The target is a putative ModE-family transcriptional regulator from Desulfobacterales, possibly a single domain of it: MRIKVKVSIINNSGVPVMGPGPLDLLAKVKEHSSISQAAKGMNLSYVKALNMLNRLEKSLGHKLFLRRRGGNDRGGTELTPFAEYYLDHYSNLEKRVTEFANAEFQSFLKEIESRGEDSRN

The starting design is a 76-residue minibinder: DETLYLEIIFEVIDDKGKSVKFRLLFNLNGEPVKTPGVEIEKGVSLEILSADHDNPELIEDAIAFALIFVKKFKSQ

Structure prediction before any mutation:
């Protein structure tokens, strides 16, 4: 017997503010400096990716990306310092919860096996 | 101004590949929050999202684990 664990932050309406989807999108925007490229990497339309980011910004009350117009290249998109902070905090939260859940599940399995042995009495 | 919650979705899978998927909801203090699901203990609600047909033992194991998880999670 095994478990799979999915961790999300949701709002009052049950809509994910942060979860595997928004996390992956933010990470890809950081990697590519481009919402369009990030959306392609996730098989999302550009509009769908924008809607996800806009929903996340509204729920958090902070801007998540900046347009950059400096340097040698065309302008691009970067994460704000808040977005980087939030990405890191969610990743740490998800890791801690998942590790805790897996550890407690293993303890539960050992308890069930122990009761099975005792029940022969 | 929106209140945020921690959602944890578990899928418990037996050796035959049968599964139960359920949802727990917590406030940011780690306390369980009532959901429209089944109340499995006073103040603890569990929403079953999917389950393989007629597997009450796996469902009972999932509920038992959920109760232990809720108690231990609050102690974090």
């Amino acid at each position: 017997m095994r478990i799979k664990v999915k961790v999300s932050i949701i709002n009052n309406s049950g809509v994910p503010v942060m979860g595997p989807g928004p996390l992956d999108l933010l990470a890809k925007v950081k990697e590519h400096s481009s919402i369009s490229q990030a959306a392609k990497g996730m098989n999302l339309s550009y509009v769908k990716a924008l809607n996800m980011l806009n929903r996340l910004e509204k729920s958090l009350g902070h801007k998540l990306f900046l347009r950059r117009r400096g340097g040698n290249d065309r302008g691009g998109t970067e994460l704000t310092p808040f977005a980087e902070y939030y990405l890191d905090h969610y990743s740490n939260l998800e890791k801690r919860v998942t590790e805790f859940a897996n550890a407690e599940f293993q303890s539960f399995l050992k308890e069930i096996e122990s009761r099975g042995e005792d029940s022969r009495n | 101004d929106e209140t945020l919650y921690l959602e944890i979705i578990f899928e418990v899978i037996d050796d035959k590949g049968k599964s139960v998927k359920f949802r727990l909801l917590f406030n940011l203090n780690g306390e369980p929050v009532k959901t429209p699901g089944v109340e499995i203990e006073k103040g603890v609600s569990l929403e079953i999202l999917s389950a393989d047909h007629d597997n009450p033992e796996l469902i009972e194991d999932a509920i038992a684990f959920a109760l232990i998880f809720v108690k231990k999670f609050k102690s974090q």

The site has two parts. The target's N-terminal strand, R2 to N11, pairs with the binder's first strand through backbone hydrogen bonds. Alongside it, a target helix presents V97, F100, A101, E104, F105 and F108, mostly to the binder's helix. Nothing here is measured in the lab: the structures are computed, and each outcome is a model's prediction. Every trial edits the working design, the best so far, and is compared with it.

## Trial 1: positions 4 and 11

The edits are L to H at position 4 and E to D at position 11, both in the binder's first strand. L4 lies against target I9 and N11, while E11 makes a backbone hydrogen bond with target K4. The result is predicted to bind more tightly and becomes the working design. H4 keeps both contacts and adds target V17; D11 keeps the backbone bond. The ring may fit this partly polar patch better, but this trial cannot separate the edits.

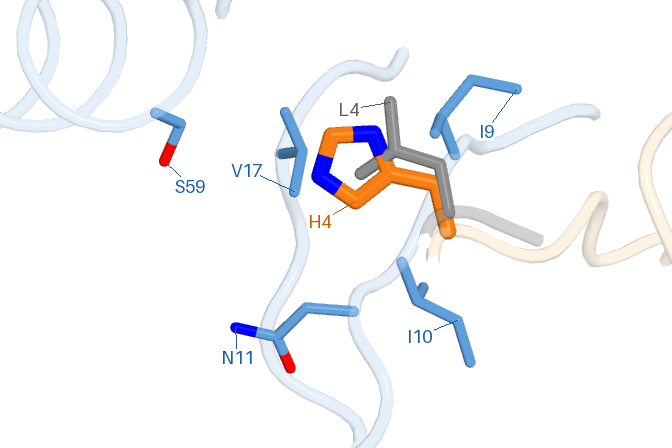
L to H at position 4 near target I9, N11 and V17, with the old side chain gray, the new one orange and target residues blue. In every panel, a dashed line is a polar contact in that particular model; the text goes by what most predictions agree on, which may be fewer bonds.

## Trial 2: position 10

F to K at position 10 replaces a strand residue that touches target I3, V5 and A101, bridging the target's strand and helix. Predicted binding weakens. K10 retains only I3, and a flexible, charged chain is probably a poor filler for this nonpolar space.

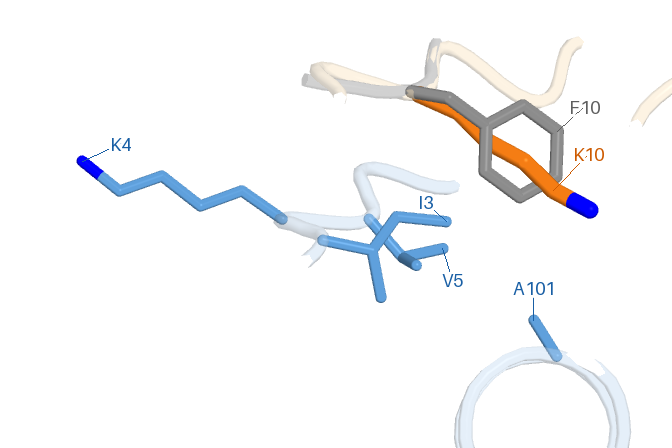
F to K at position 10, with target I3, V5 and A101.

## Trial 3: position 73

F to N at position 73 changes a ring late in the binder's helix that rests on target V97 and F100. By the model, this design is less likely to bind. N73 keeps F100 but loses V97, presumably being too small and polar to cover both.

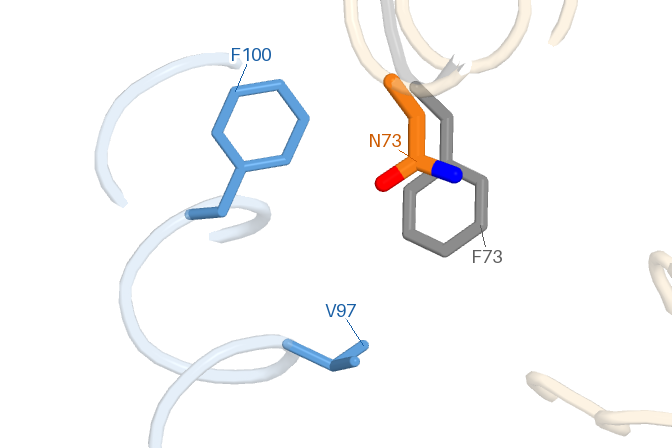
F to N at position 73, with target V97 and F100.

## Trial 4: position 73

The same ring, resting on target V97 and F100, now goes from F to Y at position 73. The design is predicted to bind more tightly, and Y73 joins the working design. Tyrosine keeps both contacts and adds none, so the contacts do not explain the gain. Its hydroxyl may suit a partly exposed spot.

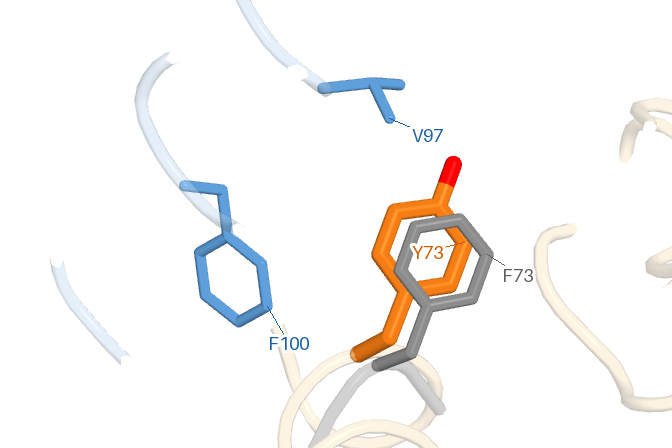
F to Y at position 73, with target V97 and F100.

## Trial 5: position 61

D to A at position 61 removes a charge early in the binder's helix, where D61 touches target M1 and F108. Predicted binding is about the same, so D61 stays. Alanine holds both contacts, suggesting that the carboxylate adds little.

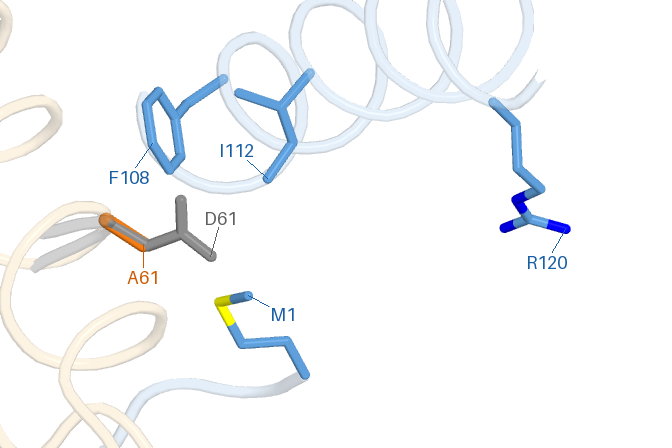
D to A at position 61, with target M1 and F108.

## Trial 6: positions 4 and 11

H to L at position 4 and D to E at position 11 restore the starting residues. H4 touches target I9, N11 and V17, and D11 bonds to the backbone of target K4. The model expects weaker binding. L4 loses V17 while E11 keeps the backbone bond, mirroring trial 1 without separating the two edits.

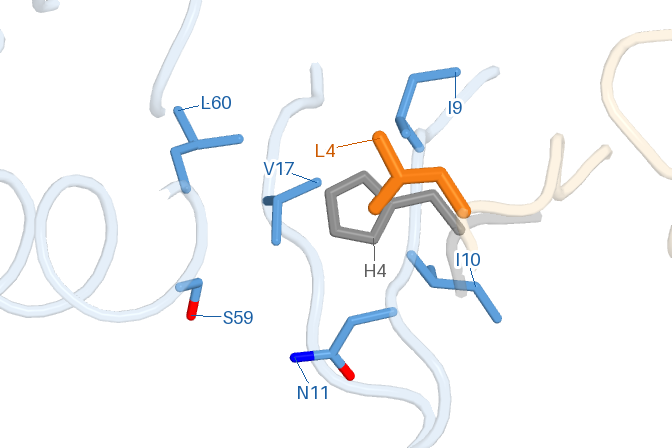
H to L at position 4, with target I9, N11 and V17.

## Trial 7: position 9

I to K at position 9 alters a strand residue whose backbone hydrogen-bonds to target K6. This variant is predicted to bind more weakly. The bond survives, but binder H4 loses target V17 and binder Y5 loses target N12. Placing a positive charge beside the target's lysine may be the cost.

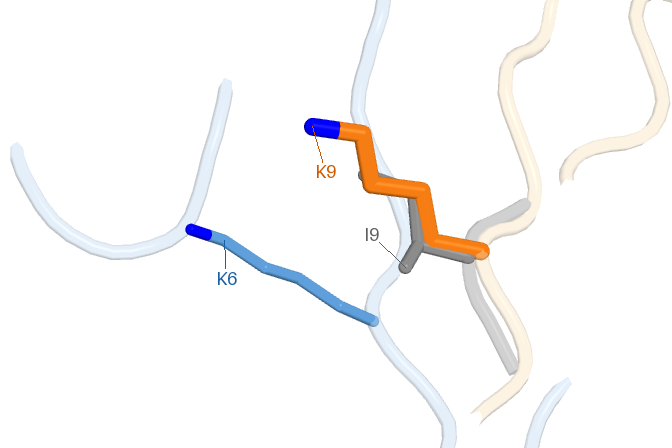
I to K at position 9, with target K6.

## Trial 8: positions 10 and 65

The edits are F to D at position 10 and F to L at position 65. F10 touches target I3, V5 and A101; F65, in the binder's helix, touches target E104, F105 and F108. By the model, the design is far less likely to bind. D10 only grazes target K4 and V5, and L65 keeps just F105. Binder V12 also loses target F105, and binder Y73 loses target V97. Removing two rings probably hollows out the nonpolar core, though neither edit's share is known.

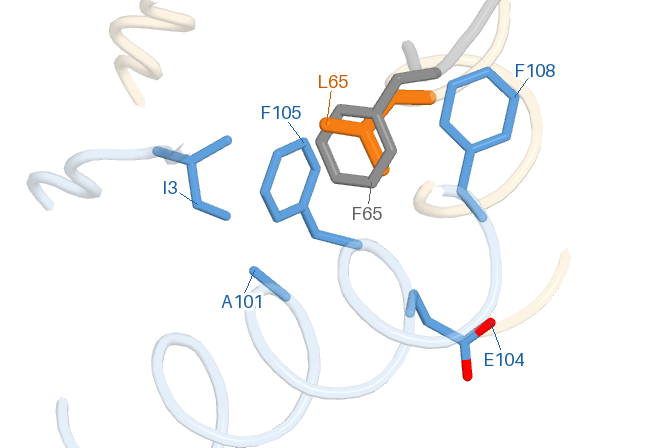
F to L at position 65, with target E104, F105 and F108.

## Trial 9: positions 13 and 69

I to V at position 13 accompanies F to L at position 69. I13 bonds to the backbone of target R2 and lies against R2 and K4; helix residue F69 rests on target F100 and A101. Predicted binding drops. V13 keeps only the backbone bond, and L69 trades A101 for E104. Binder F10 and V12 also lose contacts, so the smaller pair may loosen the surrounding packing.

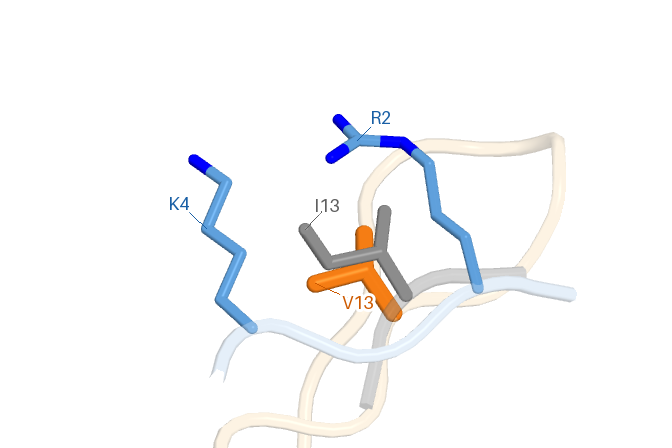
I to V at position 13, with target R2 and K4.

## Trial 10: positions 8 and 13

Two strand residues change, I to K at position 8 and I to K at position 13. I8 touches target V97, and I13 lies against target R2 and K4. The design is predicted to bind much more weakly. K8 still reaches V97, K13 keeps only its backbone bond to R2, and binder D15 loses its hydrogen bond to target M1. A charge against valine and another beside two basic residues are both plausible causes.

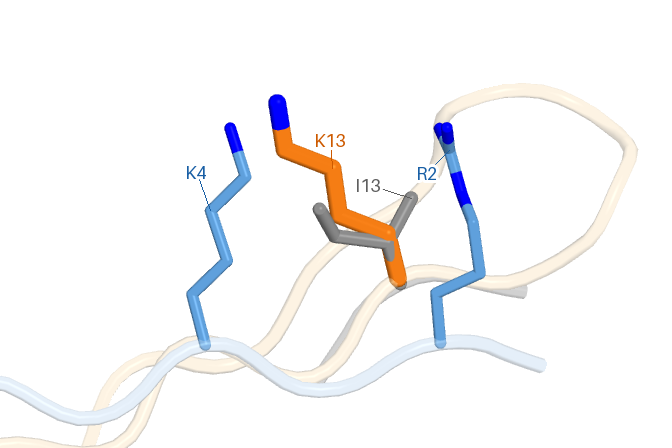
I to K at position 13, with target R2 and K4.

## Trial 11: positions 10 and 11

F to Y at position 10 comes with D to S at position 11. F10 touches target I3, V5 and A101, and D11 pairs with the backbone of target K4. The model finds binding less likely. S11 keeps the bond, but Y10 loses A101 and binder V12 loses target I3. The hydroxyl may fit poorly in this nonpolar space, or the lost negative charge near K4 may matter.

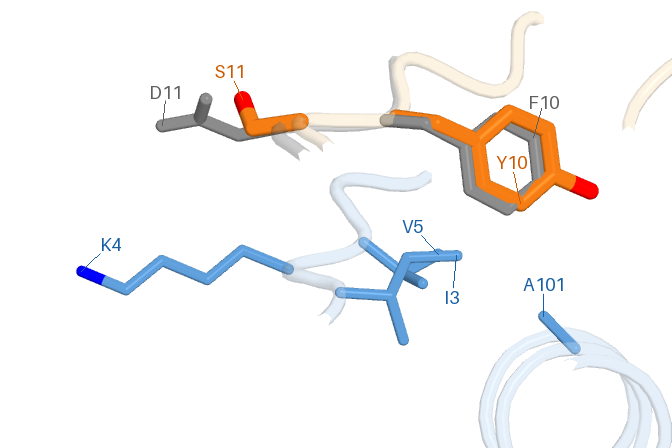
F to Y at position 10 and D to S at position 11, with target I3, K4, V5 and A101.

## Trial 12: position 4

H to L at position 4, now alone, replaces the ring touching target I9, N11 and V17. The variant is predicted to bind more weakly. L4 again misses V17, and binder Y73 loses target V97. With D11 unchanged, this shows that histidine itself helps the prediction, perhaps by reaching V17.

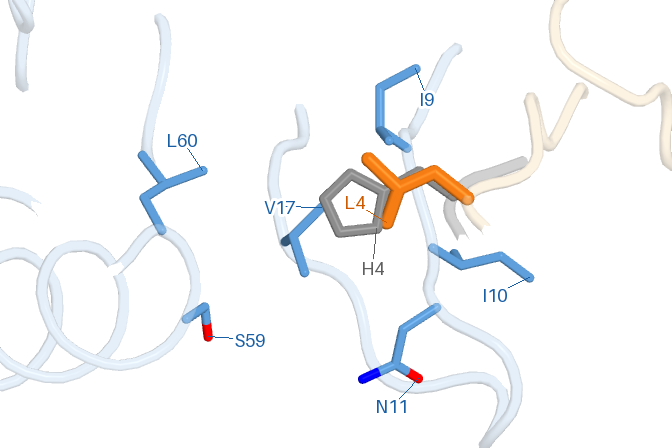
H to L at position 4, with target I9, N11 and V17.

## Trial 13: positions 4 and 5

The edits are H to F at position 4 and Y to H at position 5. H4 touches target I9, N11 and V17; Y5 bonds to the backbone of target I10 and lies against N11 and N12. Weaker binding is predicted. F4 keeps all three contacts, while H5 keeps its bond but leans on I10 instead of the asparagines. Either that shift or the loss of histidine's polarity at position 4 could be responsible.

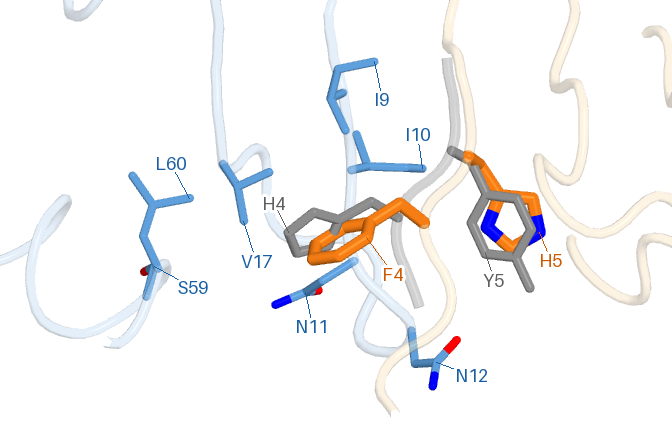
H to F at position 4 and Y to H at position 5, with target I9, I10, N11, N12 and V17.

## Trial 14: positions 15 and 28

Two binder loops change, with D to E at position 15 and L to F at position 28. D15 hydrogen-bonds to the backbone of target M1, and L28 just brushes target I9. By the model, binding becomes less likely. E15 loses the bond, and F28 makes no lasting contact. Glutamate may be too long for that bond, though the ring could also disturb the binder's loop.

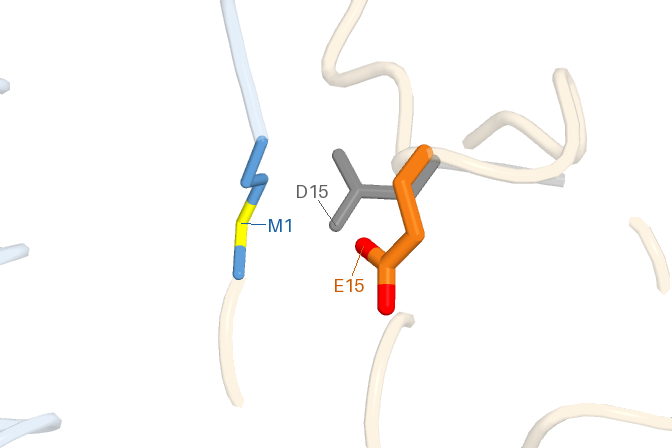
D to E at position 15, with target M1.

## Trial 15: position 58

L to M at position 58 changes a helix residue that only skims target M1. The prediction hardly moves, and L58 stays. M58 has no persistent target contact, which suggests a peripheral position.

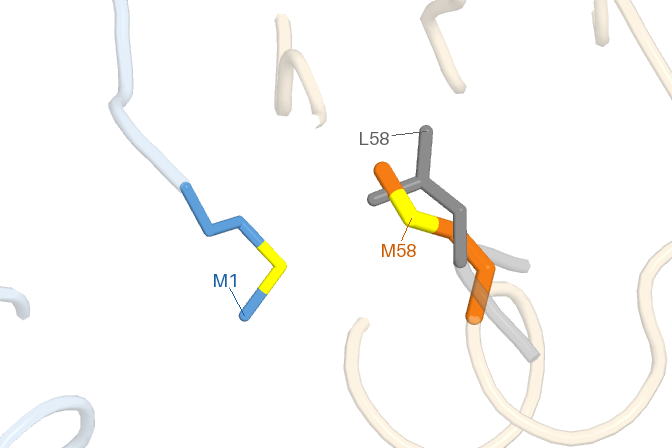
L to M at position 58, with target M1.

## Trial 16: position 9

I to L at position 9 revisits the backbone partner of target K6. Predicted binding is essentially unchanged, so I9 remains. L9 keeps the bond and adds side-chain contact with K6, to no evident benefit. Taken with trial 7, the position seems to accept either nonpolar isomer more readily than a positive charge.

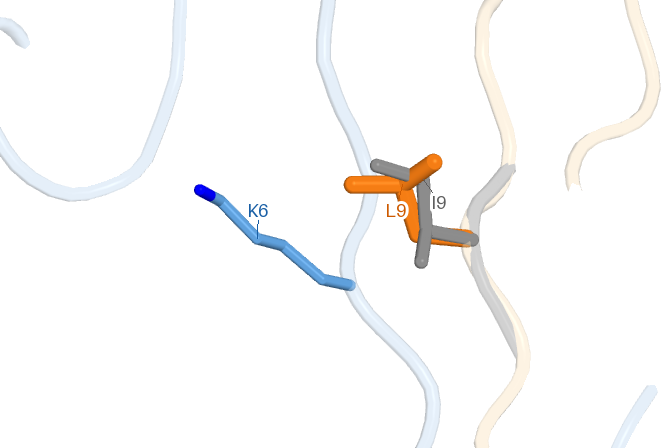
I to L at position 9, with target K6.

## Trial 17: position 61

D to E at position 61 lengthens the acid that touches target M1 and F108. The design is predicted to bind about as well as before, and D61 is kept. E61 retains M1 but loses F108, so that contact appears dispensable from this position.

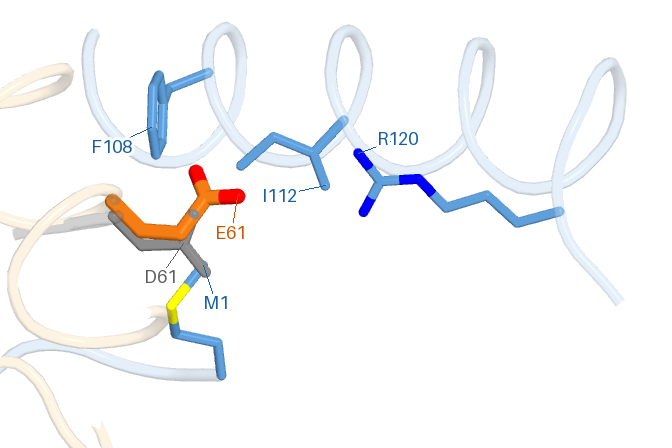
D to E at position 61, with target M1 and F108.

## What the target wants

The best design overall comes from trial 4 and carries L to H at position 4, E to D at position 11 and F to Y at position 73: DETHYLEIIFDVIDDKGKSVKFRLLFNLNGEPVKTPGVEIEKGVSLEILSADHDNPELIEDAIAFALIFVKKYKSQ

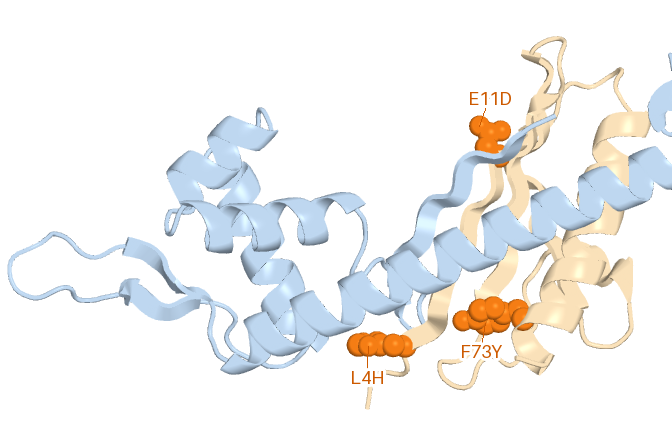
The whole final complex, with the target pale blue, the binder pale orange and the side chains that differ from the start as orange spheres.

This design is predicted to bind much more tightly than the start, and the model is confident in its interface.

The predictions favor a binder strand paired along the target's N-terminal strand, with backbone bonds from binder positions 3, 5, 7, 9, 11 and 13. They also favor nonpolar cover for target I3, V5 and the adjoining helix. Single edits support F over K at binder position 10, Y over F over N at position 73, and H over L at position 4, beside target V17. Paired edits suggest, less firmly, keeping binder F65 and F69 on the helix, I8 against target V97, I13 along target R2 and K4, Y5 by the asparagines and D15 at target M1. The separate value of binder D11 is unresolved.

The predictions disfavor charges in the nonpolar core, smaller replacements for its rings, and lysines facing the target's basic R2, K4 and K6. Binder positions 58 and 61 tolerate the edits tried but gain nothing from them.